# Side-chain edits in a minibinder against a Sporomusaceae YhcH/YjgK/YiaL family protein

Target, a YhcH/YjgK/YiaL family protein from Sporomusaceae: MIVGHMRYLEQDRQWLPTEVVKVLDWMAAADWNRLEDGRYELEGAEVYVGVQHYKTTPAAEKQPESHQAYVDIQYMPLGREVIGAEPLTDEHEESSIELEERDLIFYHEGVQESSLVLAPGMYAVFFPWDVHRPGCRATEAAETVCKAVGKVRVERLVREEE

Starting design, a 70-residue minibinder: SEKIARLIEVVRTLGPQGADLRKNAEYYERARAAGNARSTAFYEGRLRFMARSLAPFFPPQLAEILRLLR

In the starting model, binder helix 2 lay against target Gln68, the loop spanning Leu88 to Glu94, and the nonpolar Ile97, Leu99 and Ile105. Binder helix 3 also met target Gln68 and Leu99, along with Glu100, Val154, Glu155 and Val158. The site thus mixed hydrophobic patches with acidic side chains.

All structures and changes in binding described here were computed, and none was measured.

## Trial 1. R22K

With R22K in helix 2, the binder was predicted to bind worse than the starting design, which remained the baseline. Binder Arg22 had formed a salt bridge with target Asp90, and the variant could not be placed reliably. Lysine keeps the charge, so the reach or hydrogen-bonding geometry of arginine may have mattered.

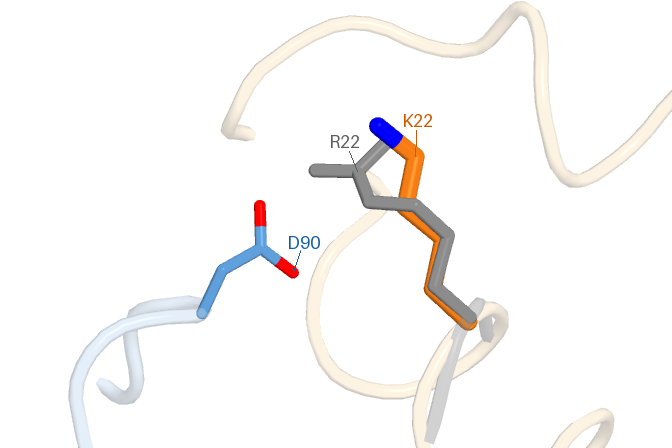
R22K laid onto the earlier pose near target Asp90, with the old side chain gray, the new one orange and target residues blue. The close-ups each come from a single predicted structure, whose polar contacts are dashed; the discussion ignores those that don't recur across predictions.

## Trial 2. L62R

The helix 4 edit L62R gave a design that was predicted to bind better, and it was carried forward. Binder Leu62 had made no consistent contact, whereas Arg62 formed a salt bridge with target Glu161, against which binder Pro56 now also packed. A long, positive side chain plausibly suited this acidic end of the target.

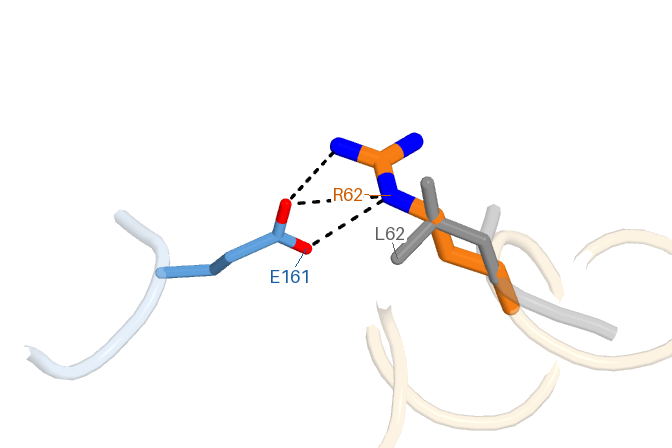
L62R with target Glu161.

## Trial 3. L66K

L66K, also in helix 4, left predicted binding about the same and was not kept. Binder Leu66 had rested against target Glu161, and Lys66 formed a salt bridge with it instead. With binder Arg62 already paired there, another positive charge may have added little.

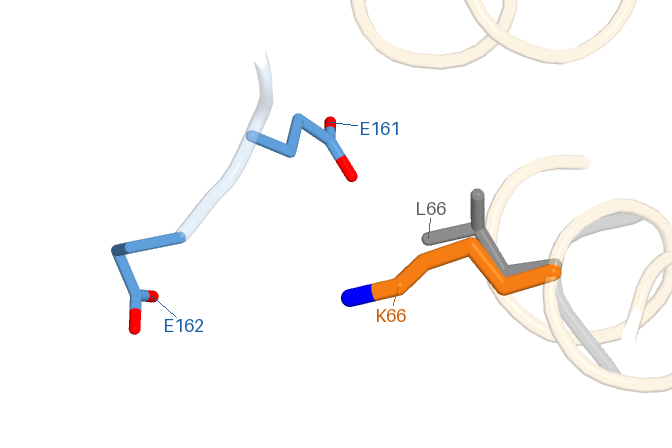
L66K with target Glu161 and Glu162.

## Trial 4. A19H

The helix 2 variant A19H was predicted to bind far worse than the baseline. Binder Ala19 had sat against target Leu88 and Thr89, and no dependable complex was obtained with histidine. The ring was probably too bulky for a space that suited a methyl group.

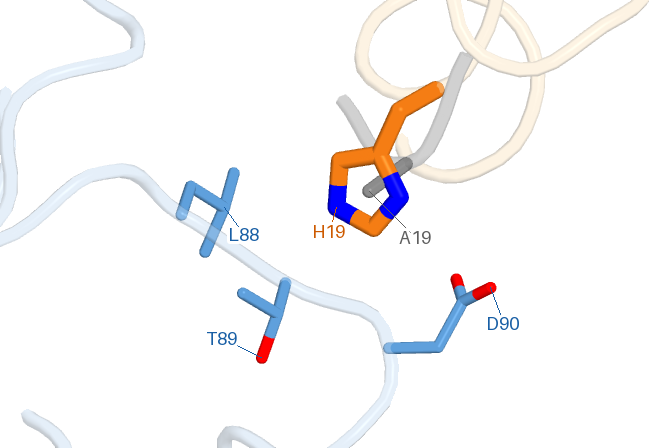
A19H with target Leu88, Thr89 and Asp90.

## Trial 5. N24Y

N24Y in helix 2 made predicted binding far worse. Binder Asn24 had hydrogen-bonded to target Gln68, while the variant's position on the target was uncertain. Tyrosine can also form hydrogen bonds, but its ring presumably held the hydroxyl too far out to replace the short amide.

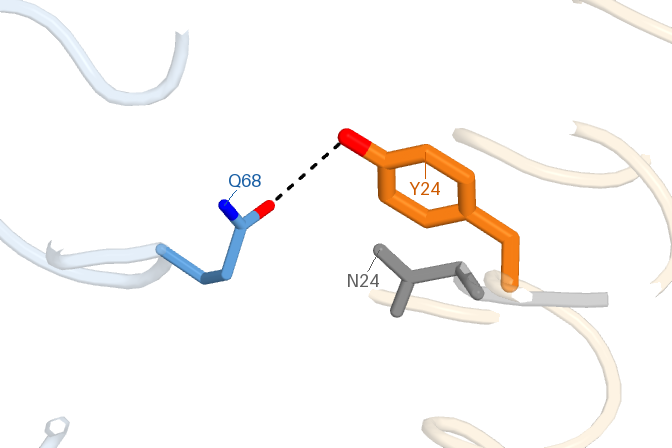
N24Y with target Gln68.

## Trial 6. N24Q

With N24Q at the same position, the design was predicted to bind far worse than the baseline. Glutamine retains the amide that binder Asn24 had offered to target Gln68, yet no reliable arrangement emerged. Together with the tyrosine result, this suggested that side-chain length mattered, down to a single methylene.

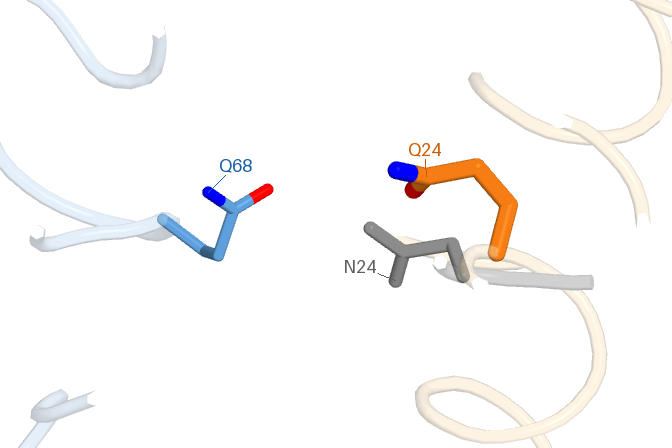
N24Q with target Gln68.

## Trial 7. M50W

The helix 3 variant M50W was predicted to bind far better and became the baseline. Binder Met50 had only grazed target Gln68. Trp50 hydrogen-bonded to that residue and packed against target Pro128, Trp129 and Val154, while binder Leu54 gained contact with target Trp129. The broad, rigid indole probably covered a hydrophobic patch that methionine had left unused.

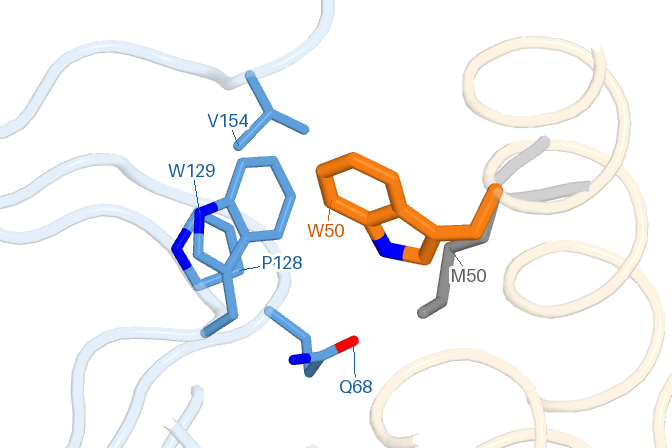
M50W with target Gln68, Pro128, Trp129 and Val154.

## Trial 8. K23L

After K23L in helix 2, the binder was predicted to bind far worse. Binder Lys23 had lain against target Leu88, hydrogen-bonded to the backbone of target His92 and formed a salt bridge with target Glu94. The variant had no well-defined placement, probably because leucine can mimic lysine's hydrocarbon stem but not its charged tip.

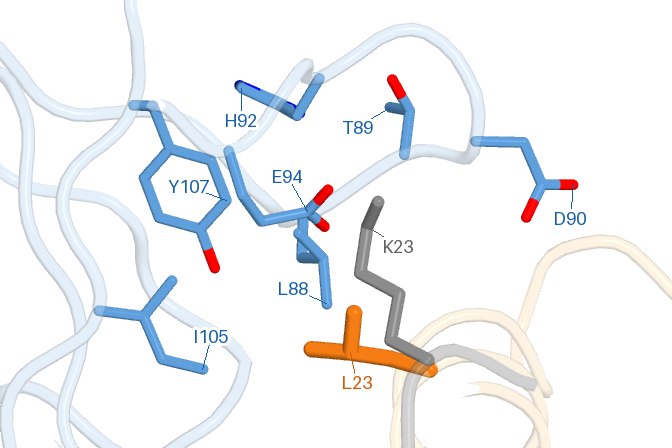
K23L with surrounding target residues, including Leu88, His92 and Glu94.

## Trial 9. F42R

Predicted binding was far worse with F42R in helix 3. Binder Phe42 had packed against target Leu99 and Glu100, and the arginine variant could not be modelled on the target with confidence. Although arginine could in principle pair with the glutamate, a flat nonpolar face appeared to matter more here.

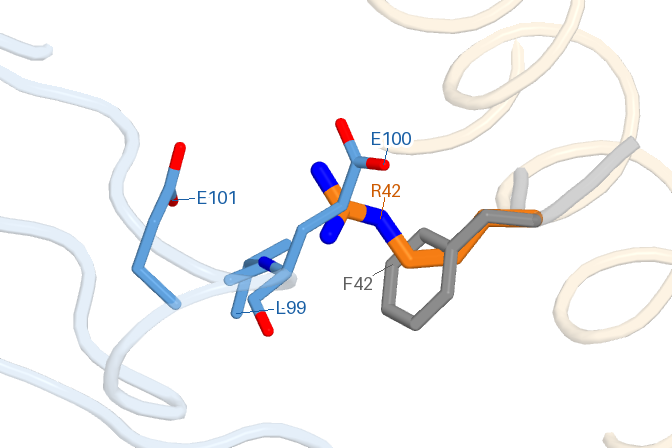
F42R laid onto the earlier pose, with target Leu99, Glu100 and Glu101.

## Trial 10. A19Y

The design carrying A19Y in helix 2 was predicted to bind far worse. Binder Tyr19 kept alanine's contacts with target Leu88 and Thr89, reached target Asp90 and hydrogen-bonded to the Thr89 backbone. However, binder Asp20 lost its hydrogen bond to target Gln68, and binder Lys23 lost its hold on target Leu88 and His92. As with histidine, bulk was the likely problem: the ring seemed to gain contacts at its neighbours' expense.

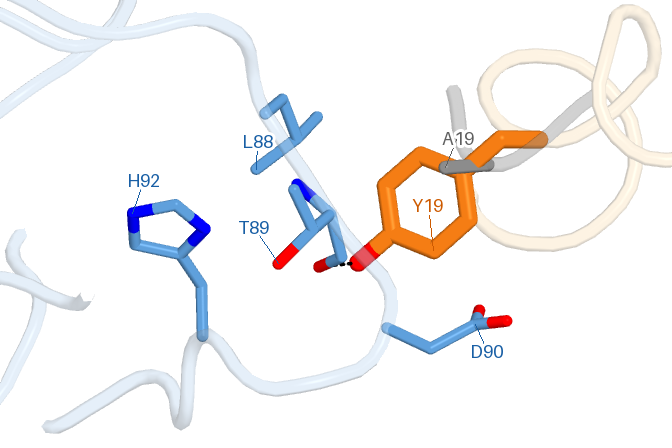
A19Y with target Leu88, Thr89, Asp90 and His92.

## Trial 11. S53Q

S53Q in helix 3 yielded a variant predicted to bind worse. Binder Gln53 touched target Val158 as serine had, while binder Leu54 lost contact with target Trp129. These small differences did not clearly explain the result.

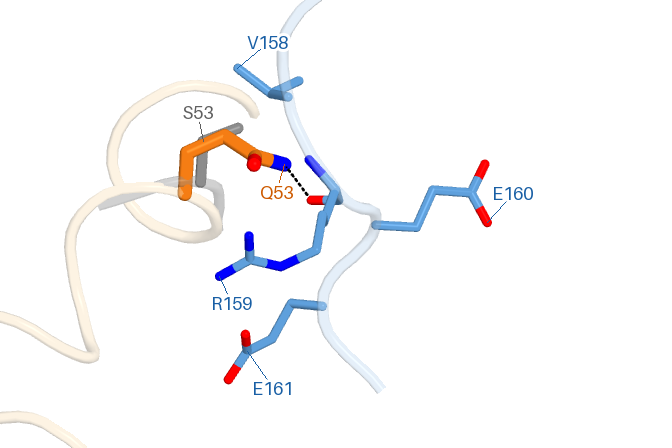
S53Q with target Val158, Arg159, Glu160 and Glu161.

## Trial 12. R52A

With R52A in helix 3, the binder was predicted to bind about as well as the baseline, which was retained. Binder Arg52 had hydrogen-bonded to the backbone of target Glu161, a residue that alanine scarcely reached. That bond, close to the target's chain end, apparently contributed little.

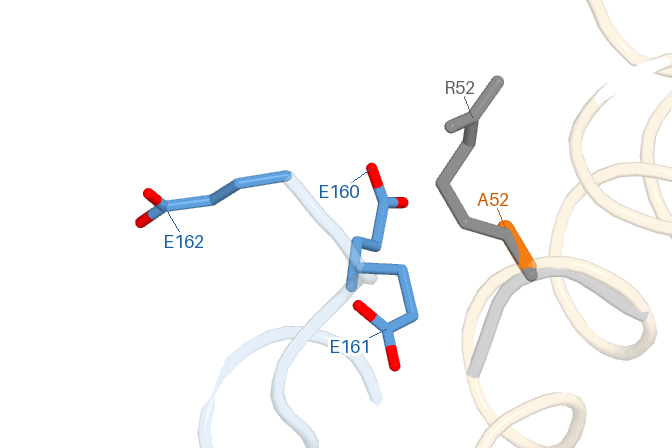
R52A with target Glu160, Glu161 and Glu162.

## Trial 13. Y43K

The helix 3 edit Y43K led to far worse predicted binding. Binder Tyr43 had leaned on target Leu99, and the lysine variant yielded no trustworthy pose. As at binder position 42, a flexible, charged side chain seemed a poor substitute for an aromatic ring beside this leucine.

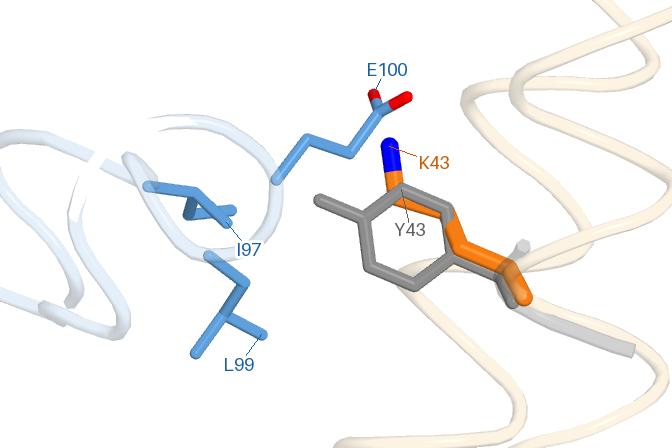
Y43K laid onto the earlier pose, with target Ile97, Leu99 and Glu100.

## Trial 14. S53H

Predicted binding was essentially unchanged by S53H in helix 3, and the edit was not adopted. Binder His53 preserved serine's contact with target Val158 and added a hydrogen bond to the backbone of target Arg159. That bond may only have repaid the cost of displacing water. Since histidine was tolerated, size alone could not account for the glutamine result.

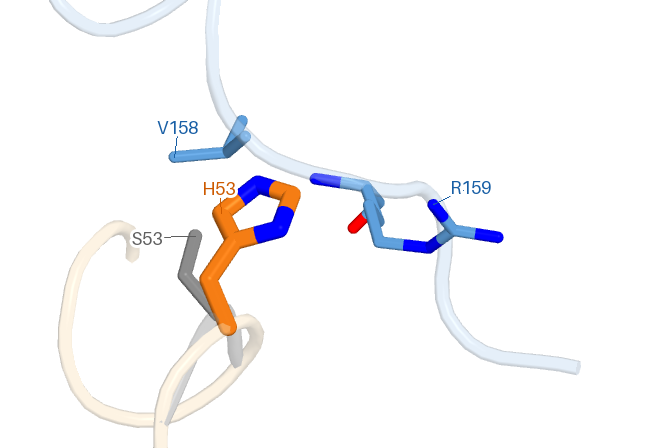
S53H with target Val158 and Arg159.

## Trial 15. F49V

The helix 3 variant F49V was predicted to bind far worse. Binder Phe49 had spanned target Val154, Glu155 and Val158, whereas Val49 made no lasting contact and the binder shifted. New contacts appeared, including a hydrogen bond from binder Asn36 to target Glu100, but binder Asp20 and Asn24 lost their hydrogen bonds to target Gln68. Valine was probably too short to anchor the helix on this patch.

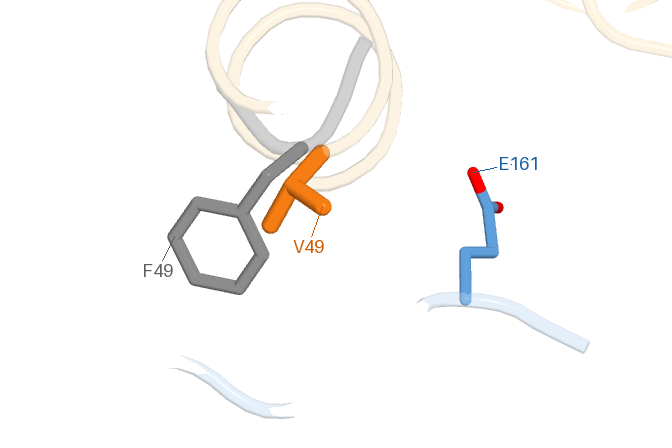
F49V with target Glu161, the old binder laid onto the new pose.

## Trial 16. D20L

With D20L in helix 2, the design was predicted to bind better, and the edit was kept. Binder Asp20 had hydrogen-bonded to target Gln68, while Leu20 packed against target Gln68 and Leu88. Binder Leu54 lost contact with target Trp129, so that contact seemed dispensable. The gain may have come from nonpolar packing, from removing a negative charge near an acidic surface, or from both.

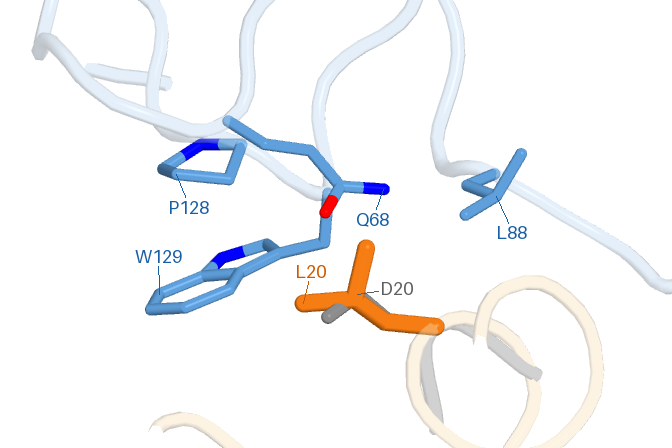
D20L with target Gln68, Leu88, Pro128 and Trp129.

## The best design and what the predictions favored

The best design of the series combined L62R, M50W and D20L and was predicted to bind far better than the start, with a confidently modelled interface.

Final sequence: SEKIARLIEVVRTLGPQGALLRKNAEYYERARAAGNARSTAFYEGRLRFWARSLAPFFPPQRAEILRLLR

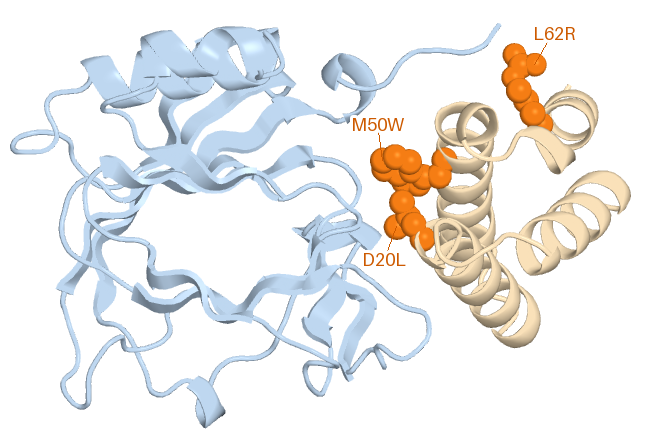
The whole final complex, with the target pale blue, the binder pale orange and the side chains that differ from the start as orange spheres.

On binder helix 2, the predictions favored a close fit with well-placed polar groups: small Ala19 and nonpolar Leu20 against target Leu88, the short amide of Asn24 at target Gln68, and Arg22 and Lys23 paired with target Asp90 and Glu94, respectively. Binder Tyr27 also lay in the interface, against target Glu94, Ile97, Leu99 and Ile105, but was never varied.

On binder helix 3, they favored aromatic side chains: Phe42 and Tyr43 over target Leu99, Phe49 across target Val154 and Val158, and Trp50 against target Pro128, Trp129 and Val154. On helix 4, they favored Arg62 opposite target Glu161, while a further charge at binder position 66 and backbone-directed hydrogen bonds from positions 52 and 53 made little difference.

The predictions argued against enlarging binder positions 19 and 24, replacing Arg22 with lysine or Ser53 with glutamine, removing the charge of Lys23, and trading the aromatic rings of helix 3 for charged or short side chains.